Mutating a helical minibinder against a DUF4254 protein

The starting design is a 68-residue minibinder that lays its second and third helices across a DUF4254 domain-containing protein from Alphaproteobacteria.

Target sequence: MPKDLFHVAPAATFLVANCTALDNAALLLGGPAAQKRLRKLVDELTTAPMLTRRHHRELDALEDLLSLRHVHDEDRIEAARFAAIDPCDPVVEDICMLLDGLQEARKQEIWLV

Starting design: QEEEEEEEELELLLANIDSLSESELRRLLRRLAERFRGKASKPERKIIWRVMLRALPLLRRRRRARAA

A model of the two together, with the target as the first chain:
């Protein structure tokens, strides 16, 4: 069992490696508040030796945002933001790629024993 | 081929989308978001995105009409 690999969470690596694209996606999908929330999470993960329960909740919220989970709720900012996105905009593909990558990184963490 | 069947299903949905009630549109949006998050391929996610963009304005209009 490789010992050194246990100190770097795949989700943390993913967020740091993709922070610029995630920052733009969070602003687009959830507004300045979501962008600020993402930036705080990225900063925390660069200094954290392991993920806490709160970090997992923050990652859940990010996945919900990227997966359009709350777009059906007209009272949430996600609905208005989603309605304004041009479906032909290349950013749509970027969001799909970010969702895929986040899910893959988190899948690797679920298989810790 | 399965992708062609899914595209035809979505086209039938779009043809009938104007007849959906507020509750049916809300349920549709939830179901589409679950597919988007889960098992969808990249091409399927783009199609789902476009269907959701057609459904959401209708849901908002029906909600406003009911509340007025």

The middle of the interface is hydrophobic, with binder F36, W49, M52 and L53 covering a patch around target L68 and F82. Around it, binder arginines and lysines pair with acidic target residues, including D64, E74 and E93. All structures and effects on binding here come from computation, not experiment.

The first mutant is K46E, and the modelled interaction gets weaker. In helix 3, K46 forms a salt bridge with target E93. Glutamate would put two negative charges together, which may be why the mutant cannot be placed confidently on the target.

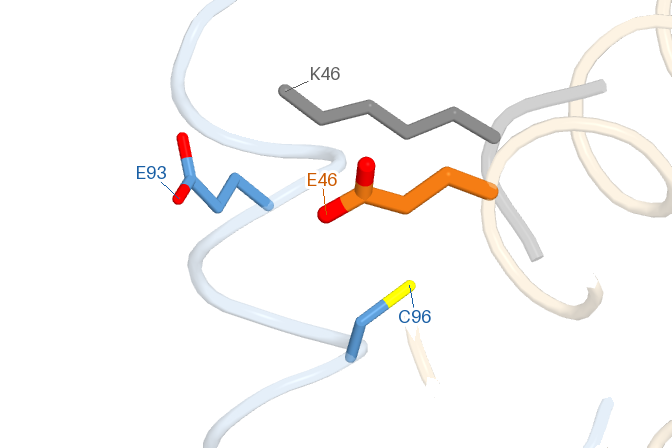
K46E near target E93 and C96, with the old side chain gray, the new one orange and target residues blue. Throughout, dashed lines are the polar contacts of just the one model drawn; the description keeps to bonds found in a majority of the models.

M52P also weakens the predicted interaction. M52 rests on target L68 and F82, and the mutant has no reliable pose. Proline lacks the backbone NH that a helix needs, so it probably distorts helix 3 as well as giving up that packing.

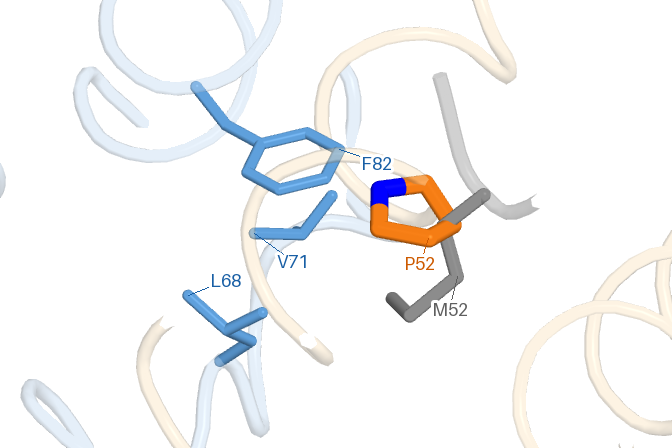
M52P, laid onto the earlier design's pose, with target L68, V71 and F82.

With K46A, the modelled interaction is again weaker, and the placement uncertain. Alanine removes the bridge to target E93 without adding repulsion, which suggests that the lysine itself contributes.

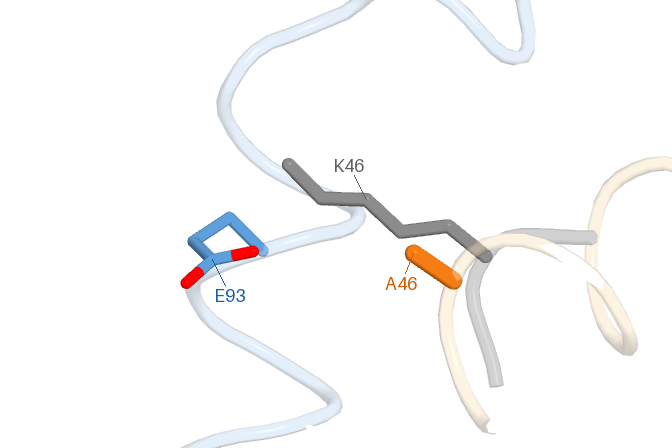
K46A beside target E93.

Combining L29T, F36M, R45Y and M52V weakens the computed interaction. L29 normally touches target H72, F36 and R45 share target C96 and L99, and M52 meets target F82. The mutant trims the hydrophobic face and removes the charge paired with target D100, but without a dependable pose I cannot apportion the blame.

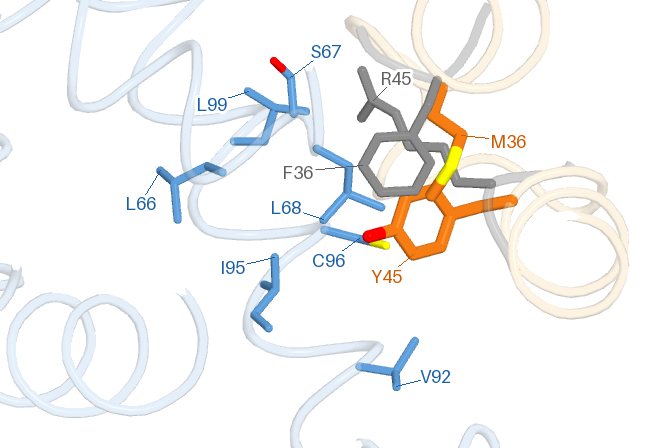
R45Y and F36M, laid onto the earlier design's pose, near target L68, C96 and L99.

A33Q, F36Q, L56F and L59E together give a weaker modelled interaction. No clear binding mode emerges. Glutamine replaces the ring that covers target L68 and L99, and glutamate replaces a leucine lying against target E74, so lost burial and charge repulsion are both plausible causes.

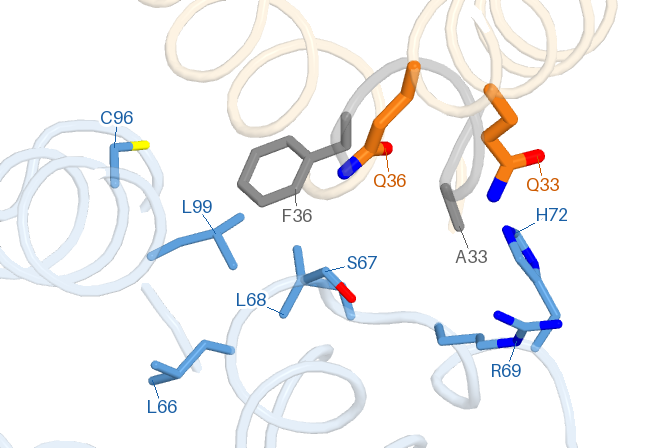
F36Q and A33Q with target S67, L68, R69 and L99.

Under L53P, the predicted interaction weakens. L53 sits against target F82, A83 and P87, whereas the mutant finds no convincing position. Proline probably costs both side-chain packing and regular helix geometry.

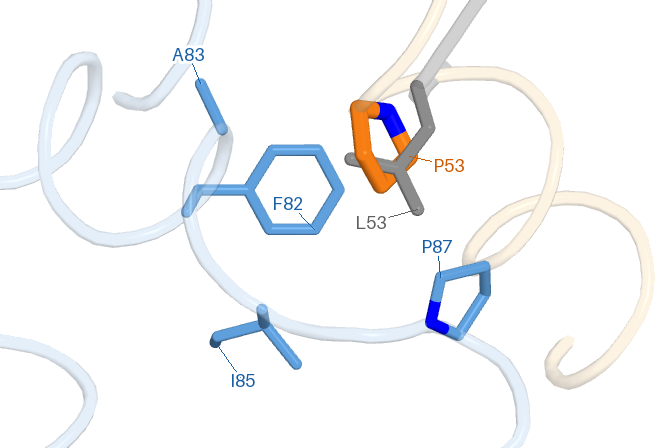
L53P with target F82, A83, I85 and P87.

R37E makes the modelled interaction weaker. From helix 2, R37 forms salt bridges with target E63 and D64, though it also lies near target R69. The mutant's pose is unresolved, but repulsion from the acids likely outweighs any attraction to that arginine.

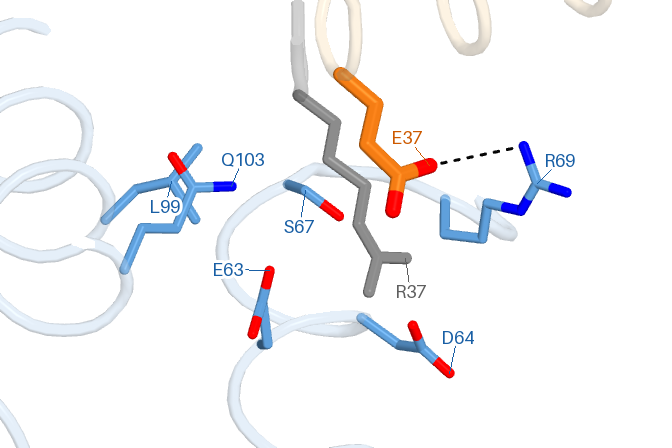
R37E among target E63, D64, S67 and R69.

The mutant carrying K42N, W49V, M52F and R63L has a weaker computed interaction. It removes the charges that pair with target E93, E74 and D75, and valine is much smaller than the tryptophan lodged among target L68, F82, I85, V92 and I95. Either loss could matter, and there is no trustworthy pose to distinguish them.

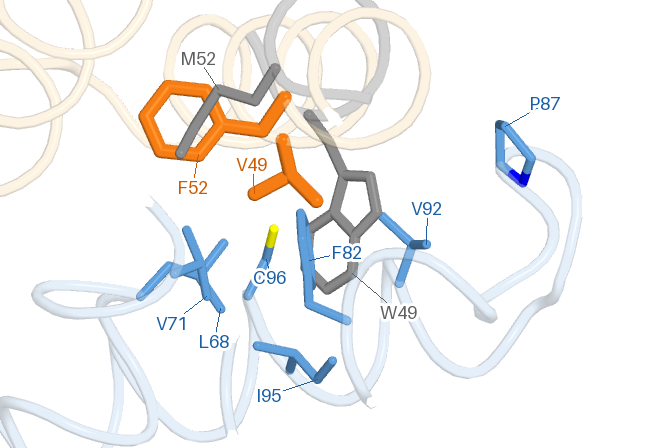
W49V and M52F with target L68, F82, V92 and I95.

R26L, A33I, L53M and L59R jointly weaken the predicted interaction, so the starting sequence remains the working design. R26L removes a salt bridge to target E74, and L53M swaps a branched side chain for a more flexible one over target F82 and P87. The complex is too uncertain to judge the mutations separately.

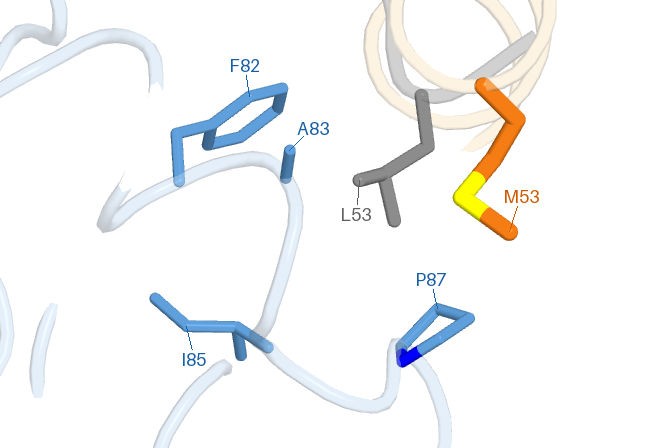
L53M, laid onto the earlier design's pose, with target F82, A83, I85 and P87.

With L12R, A33I, K39P and W49F, the modelled interaction gets much stronger, and this becomes the working design. Where alanine only grazed the surface, I33 packs against target loop residues R69, V71 and H72. F49 keeps the tryptophan's contacts with target L68, F82, V92 and I95, while target I85 now meets binder L53. Binder R37 gains a hydrogen bond to target S67 and loses its bridge to target E63. Better fit at 33 and 49 is a reasonable inference, but no mutation is isolated, and A33I was also in the previous mutant. R12 and P39 make no lasting target contact, though they could influence the fold.

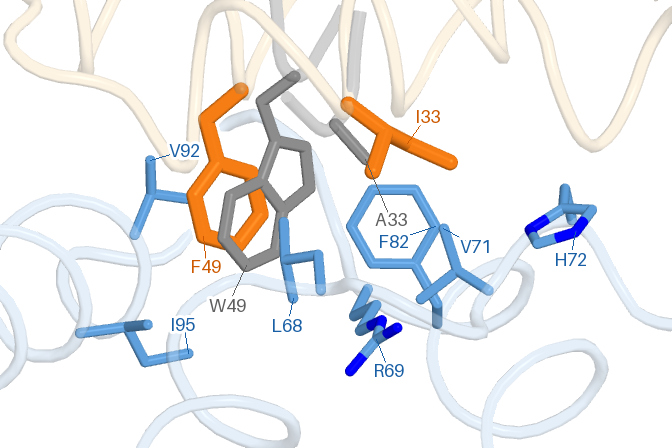
W49F and A33I with target L68, R69, V71, H72, F82, V92 and I95.

On this background, K42R, R45F, R50K and R60D make the modelled interaction much weaker. The mutant cannot be placed reliably. Of the replaced residues, only R45 is well engaged, lying along target C96 and L99 and hydrogen bonding to target Q103. Phenylalanine cannot make that side-chain bond, although an aspartate near target E74 could hurt too.

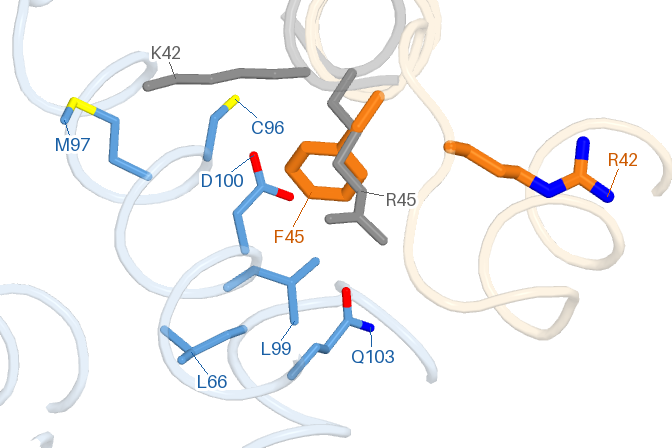
R45F and K42R with target C96, M97, L99, D100 and Q103.

I33F, R37H, K46M and R63Y sharply weaken the computed interaction. No credible pose remains. The mutations remove the arginines that bridge to target D64 and E74 and the lysine beside target E93, and a ring at 33 may crowd the target loop. The damage could well be cumulative.

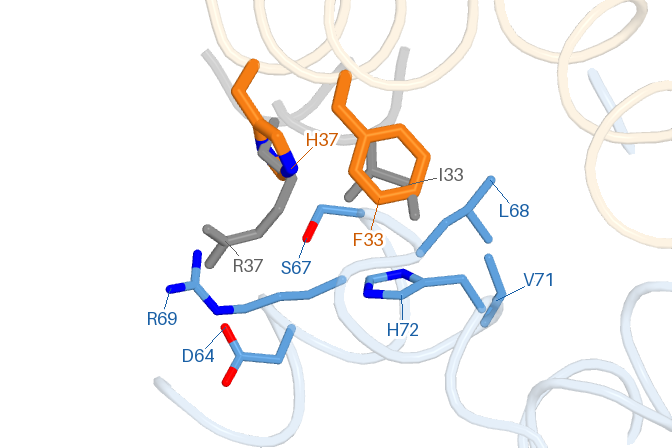
R37H and I33F with target D64, S67, R69, V71 and H72.

P57Q strengthens the modelled interaction and joins the working design. The proline had no consistent target contact, whereas glutamine rests on target A83 and hydrogen bonds to its backbone. Binder L53 shifts from target I85 to A83, and binder R60 settles on target A80. The gain may come from the new bond, from relieving helix 3 of a proline, or from both.

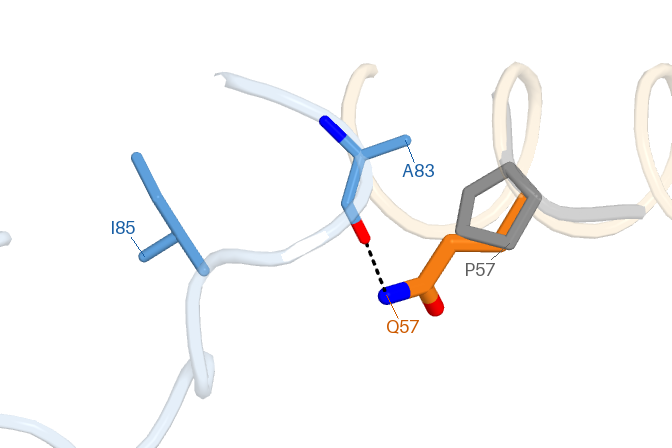
P57Q beside target A83 and I85.

L29E, I33H, K46R and L53V leave the predicted interaction much weaker. Yet E29 hydrogen bonds to target H72, H33 bonds to the backbone of target L68, and R46 keeps a bridge to target E93. Against that, V53 no longer reaches target A83, and binder L56 moves from target A79 and A83 to V71. Perhaps the new bonds do not repay the cost of stripping water from polar groups, but the contacts alone do not explain so large a drop.

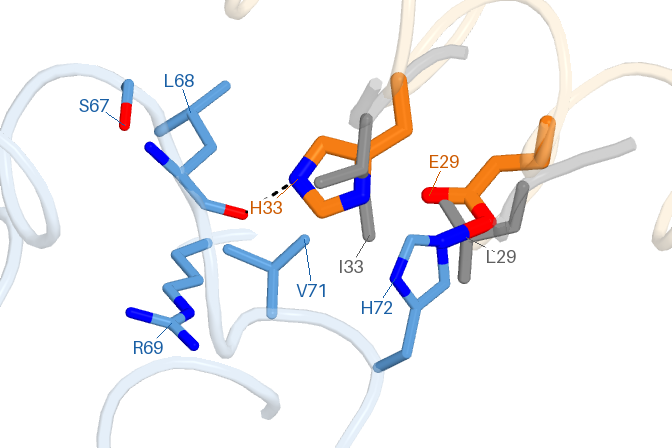
I33H and L29E with target L68, R69, V71 and H72.

With R50L the computed interaction grows stronger, and the mutation is kept. The arginine has no steady partner in the working design, while leucine packs against target P87, and neighbouring binder F49 picks up target C96. A nonpolar side chain suits the proline ring and probably extends the hydrophobic patch.

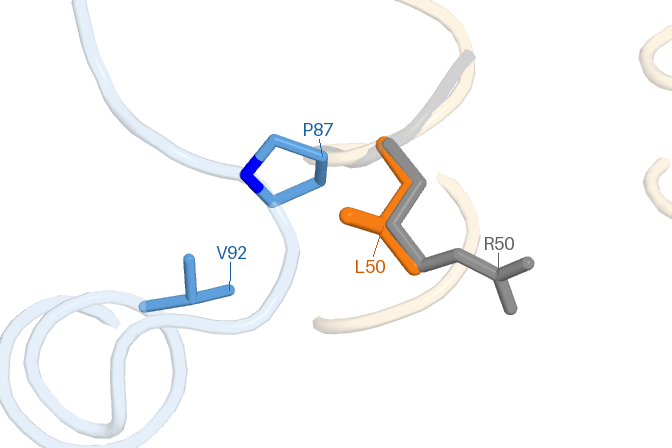
R50L with target P87 and V92.

R60A weakens the modelled interaction. Alanine loses both the salt bridge to target E74 and the packing on target A80. Binder R26 pairs with that glutamate instead, apparently without making up the difference.

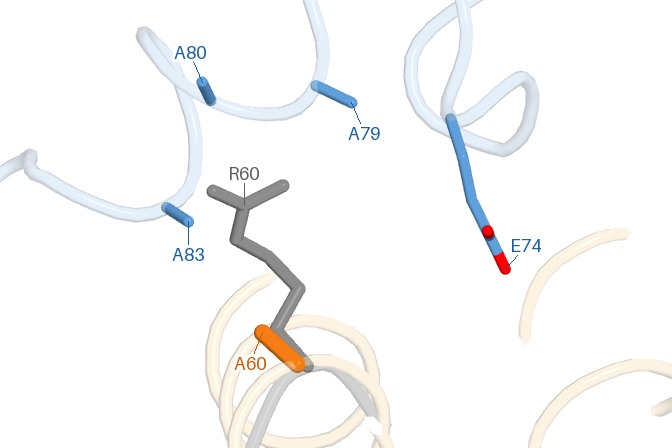
R60A with target E74, A79, A80 and A83.

After L56S, the predicted interaction is essentially unchanged, and the working design keeps its leucine. Serine still touches target F82 but lets go of A79 and A83, while binder L53 gains target I85. Either the lost contacts are worth little or the adjustment offsets them.

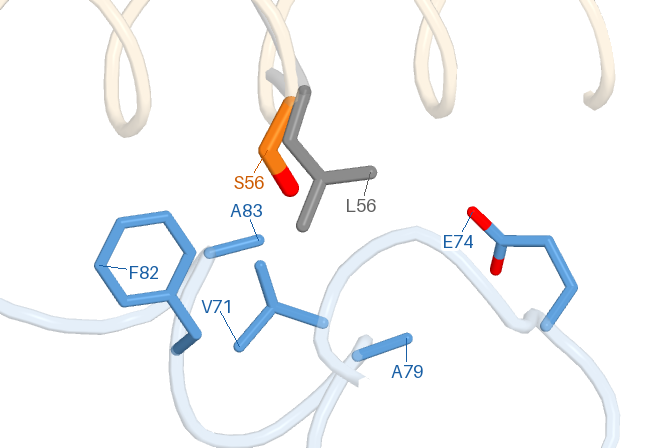
L56S with target A79, F82 and A83.

R45G makes the modelled interaction far weaker. Glycine only brushes target C96, losing the packing on target L99 and the hydrogen bond to Q103, and binder R60 also loses its bridge to target E74. This single mutation points to R45 as an anchor, although glycine's flexibility may also loosen the helix.

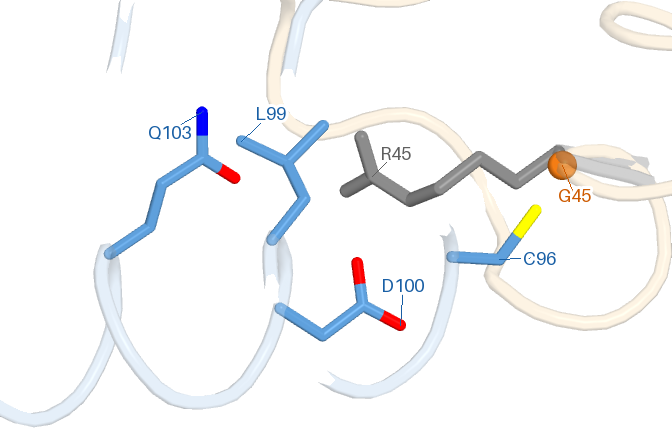
R45G with target C96, L99, D100 and Q103.

The best design overall carries L12R, A33I, K39P, W49F, R50L and P57Q. Its interface is confidently modelled, and its predicted interaction is much stronger than that of the starting design.

Final design: QEEEEEEEELERLLANIDSLSESELRRLLRRLIERFRGPASKPERKIIFLVMLRALQLLRRRRRARAA

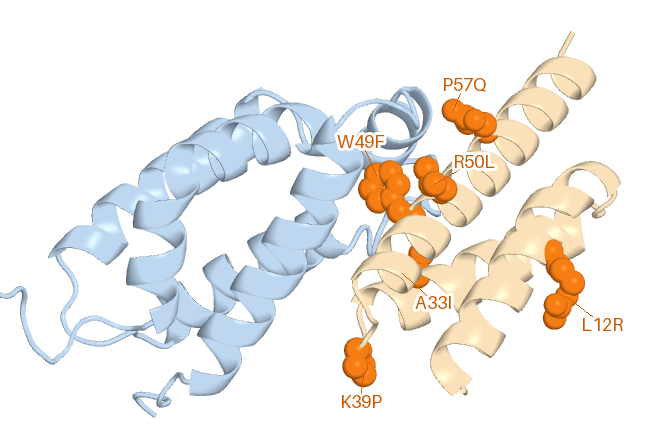
The final complex, with the target pale blue, the binder pale orange and the side chains that differ from the start as orange spheres.

For this target, the predictions favor a continuous hydrophobic face on intact helices. Binder F36, F49, M52 and L53 cover the patch around target L68 and F82, I33 fits against the target loop from R69 to H72, and L50 reaches target P87. The preference at 50 rests on a single mutation, whereas those at 33, 36 and 49 are inferred from combinations. Position 56 tolerates a small polar residue.

Around that face, the predictions favor long polar and basic side chains: R37 near target D64, R45 across target C96, L99 and Q103, K46 by target E93, R60 by target E74, and Q57 at the backbone of target A83. They argue against acids at 37 or 46, against cutting back the side chains at 45, 46 or 60, and against proline at 52, 53 or 57 in the helix that carries most of the interface.